# Editing a minibinder against a GIY-YIG domain-containing protein

The target is a bacterial GIY-YIG domain-containing protein, or possibly one domain of it: MLWTVYVLVSNSSSRSYVGITKDLDRRLQQHNGELPGGARTTTHGRPWKIGVRYGPFEERGEAQRVEYEVKKRRGADRLVWVPAAPGI

The starting minibinder: SVREVIDLSFDVLRKMRELVQKTVDSGLSRAQKRAILAQHLQGAEDQRNILKDLYKTSKKDPNVSQDAIRQIAELIIEFKEVIDHLRQQLS

Modelled complex:
């Protein structure tokens, strides 16, 4: 299984959450409280939807570098950022 | 709130249109342009899906104004236009 970087957006607020996973469908269910093991920061703002995703990546370190880049941005910038674009 | 989601979605739409046009007009290689535009296409499709779900729930919610519902419908149409443009660029 390969790594995916994802940005979740709240369907009830302007909040977003950035993470990495090997199983995006299962991870989304966890954040929405449909499965155990979510994050404390995502218990508020449900339901969550996938706003953007990156990958797949073979190595966790590669995904973590992309996650870091996405986390530097806020608001809409997290949802339009593209790793292939020069100067970003 | 639904207002916060709508406001964010208009920001995404505006920024995405700007970035897509910048990519199209750039001196980047064809391969680089295609990679960037393909990522934007996935994002626009995901945004439109979010807005369709929001539209369905907002129509059932008496606390959501008719103006907000109209704006969600407008955003769904606008993101479809972006998707169609991107698909044409990538065809």
């Amino acid at each position: 299984m390969l790594w995916t970087v994802y940005v979740l957006v709240s369907n009830s607020s302007s909040r977003s959450y950035v993470g990495i996973t090997k199983d995006l469908d299962r991870r989304l269910q966890q954040h929405n409280g449909e499965l155990p093991g979510g994050a404390r920061t995502t218990t508020h703002g449900r339901p969550w939807k996938i706003g953007v995703r990156y990958g797949p990546f073979e190595e966790r370190g590669e995904a973590q570098r992309v996650e870091y880049e996405v986390k530097k941005r806020r608001g809409a910038d997290r949802l339009v950022w593209v790793p292939a674009a020069p100067g970003i | 709130s639904v207002r916060e989601v709508i406001d964010l979605s208009f920001d995404v739409l505006r920024k995405m249109r700007e970035l897509v046009q910048k990519t199209v007009d750039s001196g980047l290689s064809r391969a680089q342009k295609r990679a960037i535009l393909a990522q934007h296409l996935q994002g626009a499709e995901d945004q439109r899906n979010i807005l369709k779900d929001l539209y369905k729930t907002s129509k059932k919610d008496p606390n959501v104004s008719q103006d907000a519902i109209r704006q969600i419908a407008e955003l769904i149409i606008e993101f479809k236009e972006v998707i169609d443009h991107l698909r044409q660029q990538l065809s």

All structures and outcomes here are computed predictions, not measurements.

## Round 1: Q47->F

Q47, on the binder's second helix, only grazes target G51 and L79. Is binding gained or reduced with Q47->F?

Gained, by prediction, and this becomes the running best. F47 settles against target L79. An aromatic ring probably suits that leucine better than a polar amide, which is costly to bury without a hydrogen-bond partner.

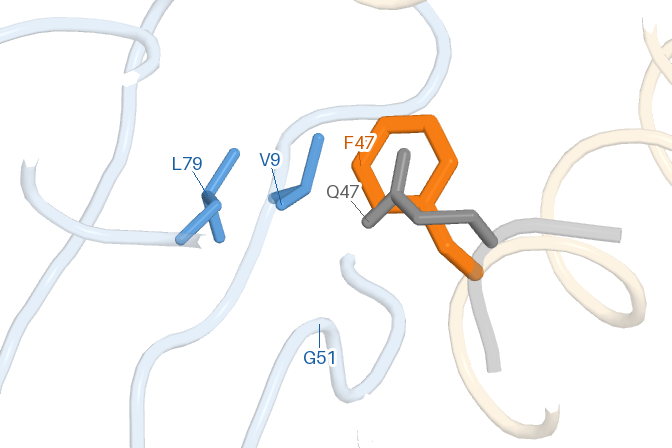
Q47->F beside target V9, G51 and L79, with the old side chain gray, the new one orange and target residues blue. These views use one predicted model apiece and draw its polar contacts as dashes; a bond that most other predictions lack is treated as absent in the text.

## Round 2: F47->V

Binder F47 now rests on target L79. Would you estimate that F47->V improves, impairs or maintains binding?

It likely impairs it, so F47 stays. V47 loses L79 and merely brushes target G51. Binder D46 picks up G51, but binder V5 loses target S12 and S13, and binder L54 loses target N11. Valine is hydrophobic too, but seems too short to span the gap.

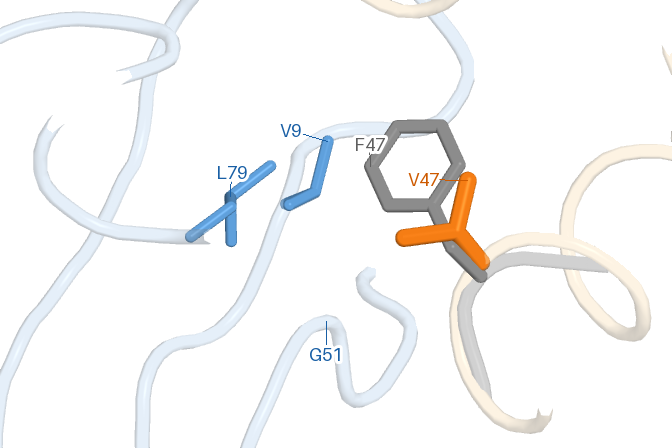
F47->V with target V9, G51 and L79.

## Round 3: L8->I/D46->P/F47->Y

Binder L8, on the first helix, lies against target G75, A76 and L79. Binder D46 touches target I50 and forms a salt bridge with target R53, while binder F47 meets L79. Does L8->I/D46->P/F47->Y make a better, worse or equivalent binder?

A far worse one is predicted. The binder shifts: I8 has no lasting contact, P46 meets target G51 and L79, and Y47 moves to target A76. Despite some new contacts elsewhere, binder S1 and E4 let go of the target's S12 to S14 loop. Proline may distort the second helix, though no edit can be blamed individually.

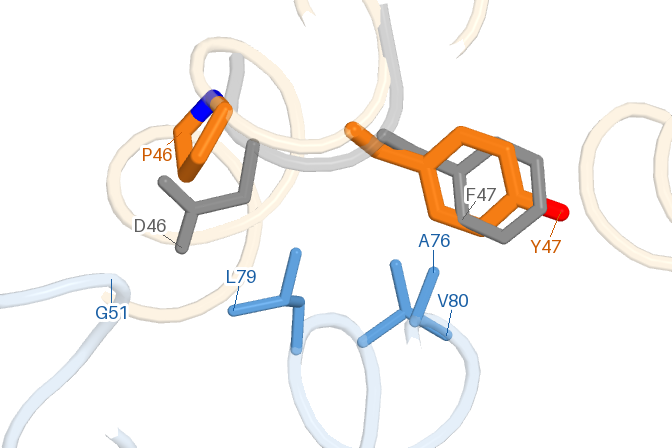
D46->P/F47->Y near target G51, A76, L79 and V80, with the old binder laid onto the new pose.

## Round 4: V5->N/K15->H/Q42->Y

On the binder's first helix, V5 touches target N11, S12 and S13, and K15 touches target A76 and V80 while pairing with D77. On its second, Q42 leans on target R53. Is V5->N/K15->H/Q42->Y likely to make the binder stickier?

No, likely far less sticky. The binder cannot be placed reliably, so its new contacts are unknown. One possible cause is that histidine, shorter than lysine and mostly neutral, is a poor salt-bridge partner for D77.

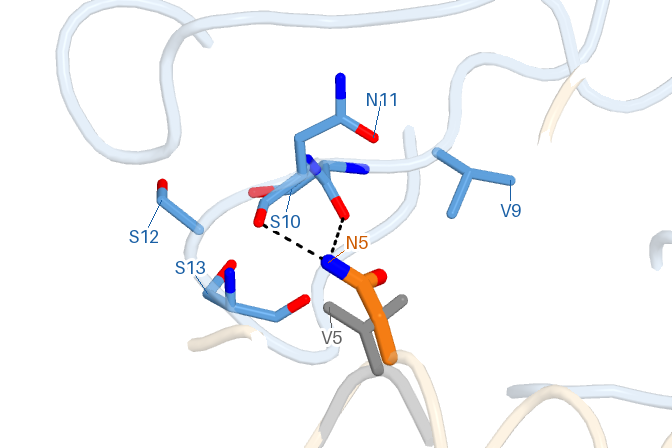
V5->N beside target residues V9 through S13.

## Round 5: K56->Q

K56, on the binder's second helix, has no lasting contact with the target. Is binding gained or reduced with K56->Q?

Neither; predicted binding is about the same, and K56 stays. Q56 also makes no steady contact, which probably explains why removing the charge matters little.

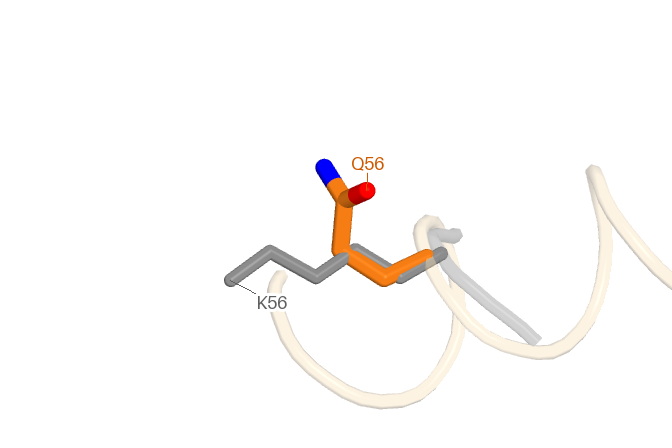
K56->Q, with no target residue close enough to draw.

## Round 6: D11->L/Q39->E/F47->W

Binder D11, on the first helix, grazes target A76. Binder Q39, on the second, hydrogen-bonds to the backbone of target R53 and touches Y54 and V82. Binder F47 rests on target L79. Would you expect D11->L/Q39->E/F47->W to improve, impair or maintain binding?

It likely impairs it severely, and no dependable complex emerges. Glutamate cannot donate a hydrogen bond as glutamine can, and tryptophan may crowd position 47, but these possibilities cannot be separated from the loss of D11.

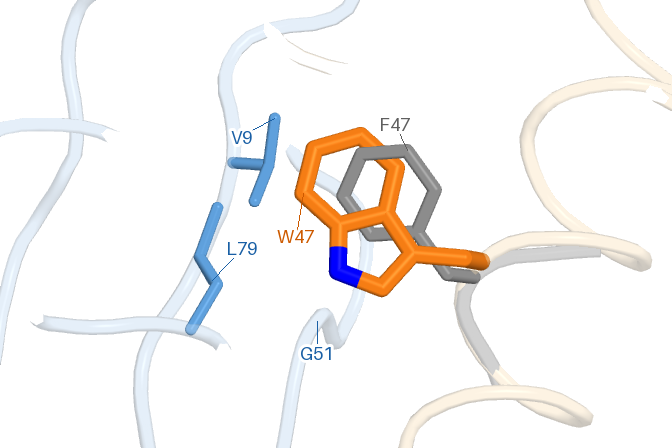
F47->W laid onto the earlier pose, near target V9, G51 and L79.

## Round 7: R87->K

R87 sits on the binder's third helix, without a steady target partner. Is the binder better, worse or equivalent with R87->K?

About equivalent, as modelled, and the edit is not kept. K87 retains the positive charge and remains outside the interface, so the target presumably sees little difference.

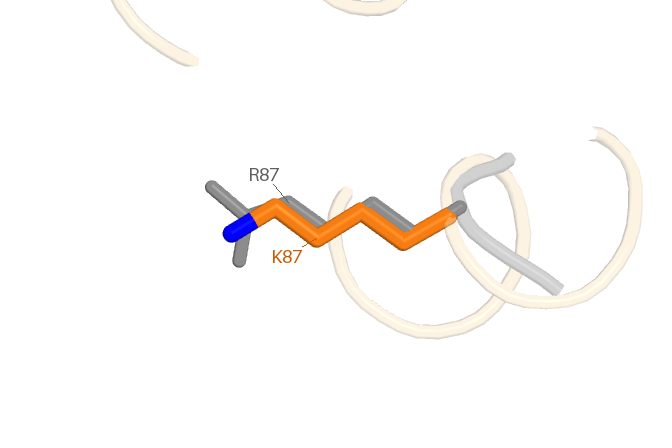
R87->K, with no target residue within drawing range.

## Round 8: D11->W

Binder D11 makes only glancing contact with target A76. Is D11->W, on its own, likely to make the binder stickier?

No, likely far less sticky, and here a single edit is responsible. With no trustworthy placement, there are no new contacts to inspect. The large indole may fit poorly beside the start of the target's helix, or the aspartate's charge may help in ways direct contacts do not reveal.

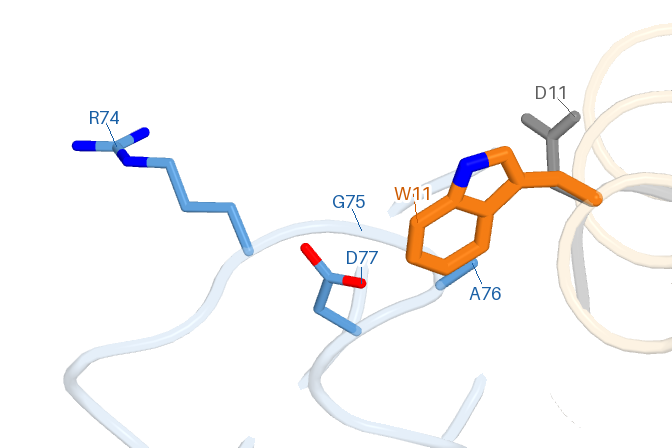
D11->W laid onto the earlier pose, beside target R74, G75, A76 and D77.

## Round 9: D25->K

D25, late in the binder's first helix, holds no target residue. Is binding gained or reduced with the charge reversal D25->K?

Neither; it is computed to be roughly unchanged, and D25 stays. K25 finds no partner either, suggesting that charge here has little bearing on the interface.

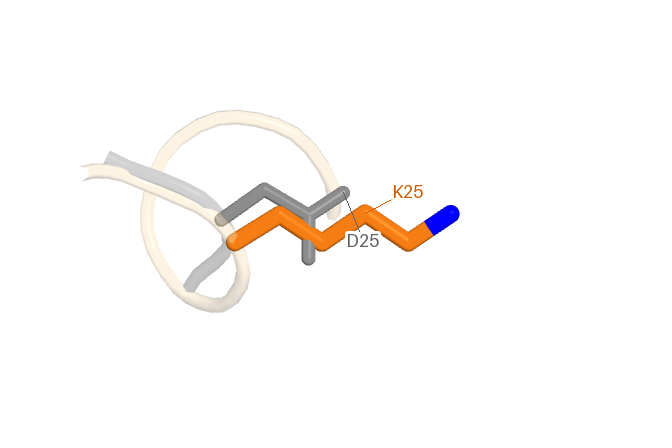
D25->K, with no target residue near enough to show.

## Round 10: A38->S/D46->A/E78->Q

A38, on the binder's second helix, and E78, on its third, lack steady target contacts. Binder D46 touches target I50 and forms the salt bridge with R53. Would you estimate that A38->S/D46->A/E78->Q improves, impairs or maintains binding?

It likely improves it, and all three edits enter the running best. S38 and Q78 remain outside the interface, while A46 gives up the salt bridge and sits against target G51. Binder L8 gains target S14 and binder F47 gains target V9, though binder Q42 packs less against R53.

A small, helix-favoring alanine may fit more snugly against the target's strand, where glycine leaves room. That makes D46->A a plausible contributor, but it is not tested alone.

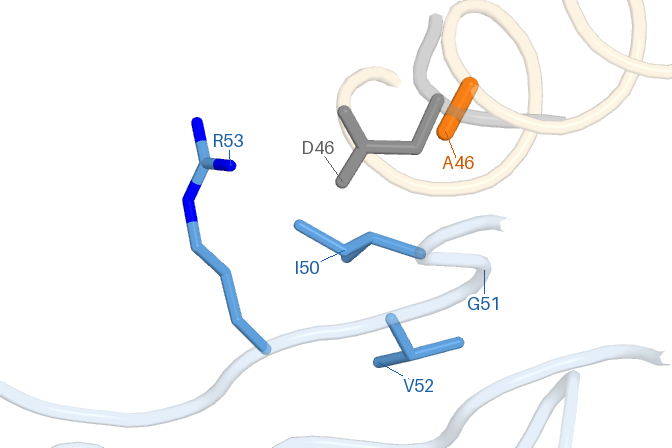
D46->A facing target I50, G51, V52 and R53.

## Round 11: M16->Y

M16, on the binder's first helix, lies against target V80. Does M16->Y give a better, worse or equivalent binder?

The prediction is roughly equivalent, so M16 stays. Y16 touches the same valine and adds no partner. Either side chain apparently offers enough nonpolar surface to cover it.

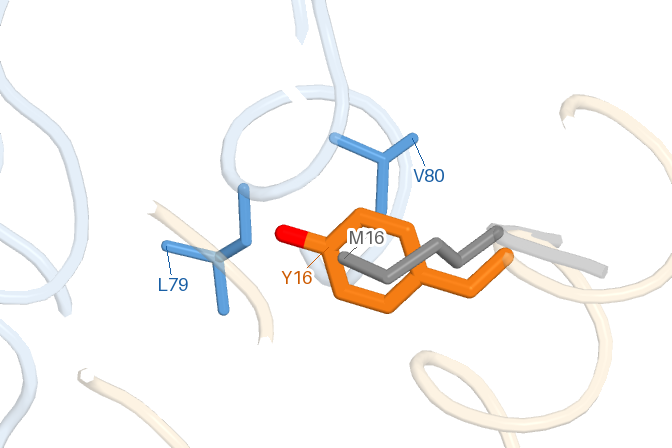
M16->Y beside target L79 and V80.

## Round 12: L28->M

Binder L28, in the loop after the first helix, touches target P86 in the starting design but has no steady contact in the running best. Is L28->M likely to make the binder stickier?

No, likely about unchanged, and L28 stays. M28 does not engage the target either, so this probably just trades similar hydrophobic residues outside the main interface.

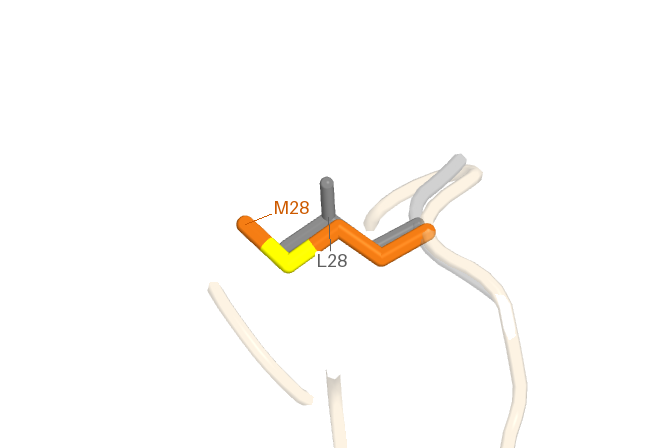
L28->M, with no target residue close enough to appear.

## Round 13: V12->I/Q32->M/Q42->H

V12, on the binder's first helix, nestles against target A76 and L79. On its second, Q32 has no steady partner, and Q42 hydrogen-bonds to the backbone of target R53. Is binding gained or reduced with V12->I/Q32->M/Q42->H?

Greatly reduced, by prediction, with no reliable bound arrangement. Isoleucine may overfill a snug site, and histidine may miss the backbone hydrogen bond, but the responsible edit remains uncertain.

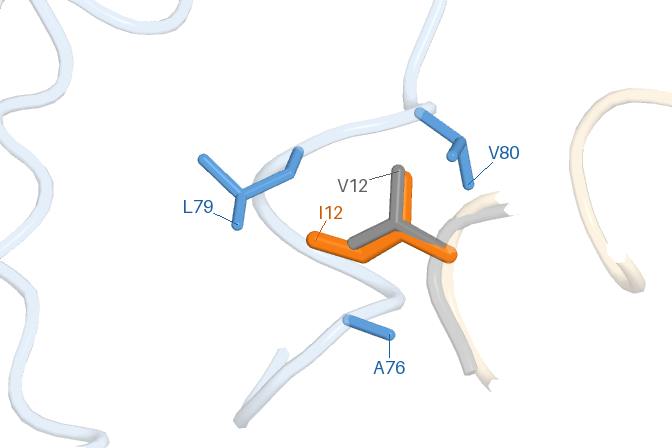
V12->I laid onto the earlier pose, near target A76, L79 and V80.

## Round 14: L19->V

L19, on the binder's first helix, reaches target V80. Would you expect L19->V to improve, impair or maintain binding?

It likely impairs it, so L19 stays. V19 has no lasting target contact, and although binder H40 picks up V80, binder L8 loses target L79. As at position 47, valine seems to lack the necessary reach. Its weaker preference for helices could also contribute.

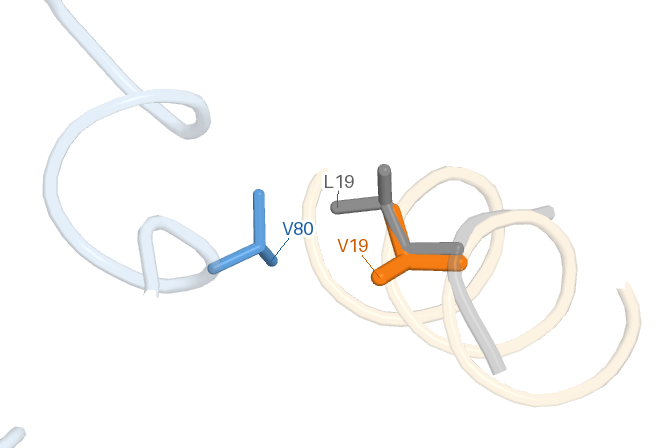
L19->V opposite target V80.

## Round 15: K56->R

Binder K56 still has no regular partner on the target. Is the binder better, worse or equivalent with K56->R?

About equivalent in the model, and the edit is dropped. R56 makes no steady contact. Lysine, glutamine and arginine all fare alike here, probably because none engages the target.

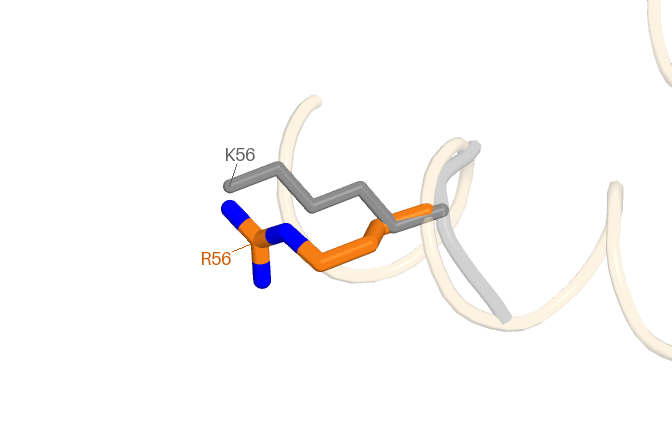
K56->R, with no target residue near enough to include.

## Round 16: D11->F

Binder D11 continues to skim target A76. Is D11->F likely to make the binder stickier?

No, likely less sticky, and D11 stays. F11 also just skims A76, so the contacts do not explain the loss. Together with the tryptophan result and the combination containing leucine, it suggests that this edge position prefers aspartate to a larger hydrophobic group.

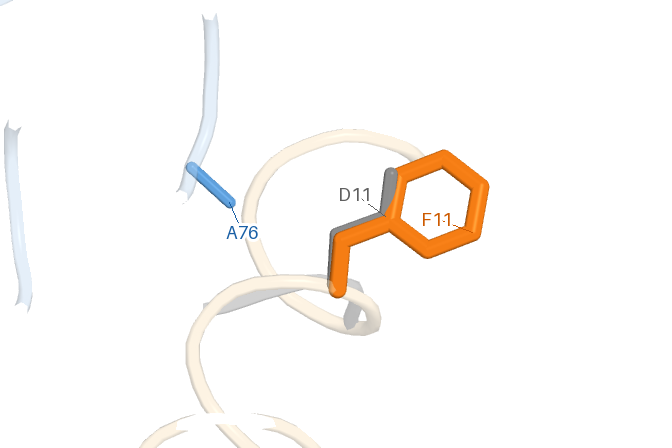
D11->F beside target A76.

## Round 17: S9->F

S9, on the binder's first helix, makes no steady contact with the target. Is binding gained or reduced with S9->F?

Gained, according to the prediction, and the edit joins the running best. Binder F9 reaches target V9, while binder F47 trades that valine for target G51 and V52 and keeps L79. The new ring probably fills space that serine leaves empty, letting the two phenylalanines cover more of the target's nonpolar surface.

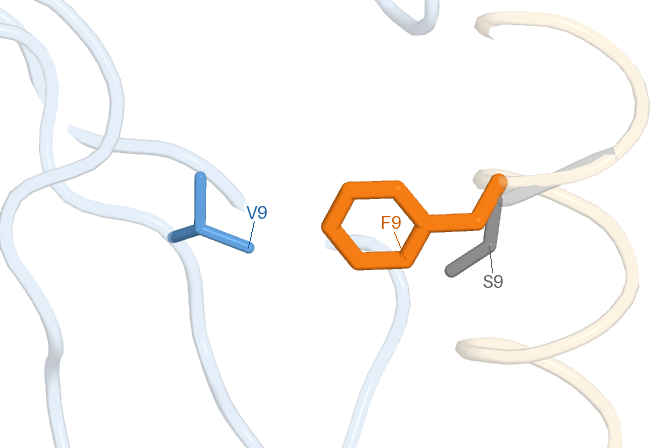
S9->F on the binder, next to target V9.

## What this target wants from a binder

The best design overall carries S9->F/A38->S/D46->A/Q47->F/E78->Q. It is predicted to bind far better than the starting design, with a confidently modelled interface.

Its sequence is: SVREVIDLFFDVLRKMRELVQKTVDSGLSRAQKRAILSQHLQGAEAFRNILKDLYKTSKKDPNVSQDAIRQIAELIIQFKEVIDHLRQQLS

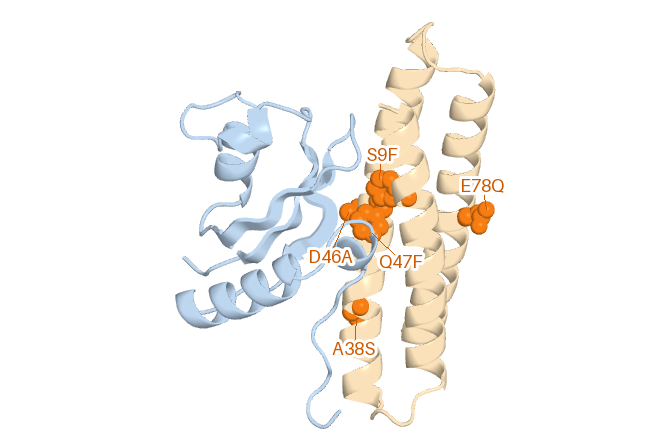
The final complex, with the target pale blue, the binder pale orange and side chains that differ from the start as orange spheres.

The predictions favor a hydrophobic face built from the binder's first two helices. Binder L8, V12, M16 and L19 cover the target patch formed by A76, L79 and V80. Position 19 does better with leucine than valine, while 16 accepts methionine or tyrosine. Phenylalanines at binder positions 9 and 47, together covering target V9, G51, V52 and L79, are the gains traceable to single edits. Alanine at 46 fits opposite target G51, and the salt bridge it replaces appears dispensable.

Polar contacts surround this face. Binder K15 and D53 form salt bridges with target D77 and K49, respectively. Binder Q39 and Q42 hydrogen-bond to the backbone of target R53, and binder S1 makes a backbone hydrogen bond with target S12. None is edited alone, so keeping them is a cautious choice.

The predictions argue against valine at binder positions 19 and 47 and large aromatics at 11. Proline at 46 and tyrosine or tryptophan at 47 are suspect, though only from combined edits. Single edits at 25, 28, 56 and 87 change little. Added bulk is favored where it reaches nonpolar target surface that the old side chain misses.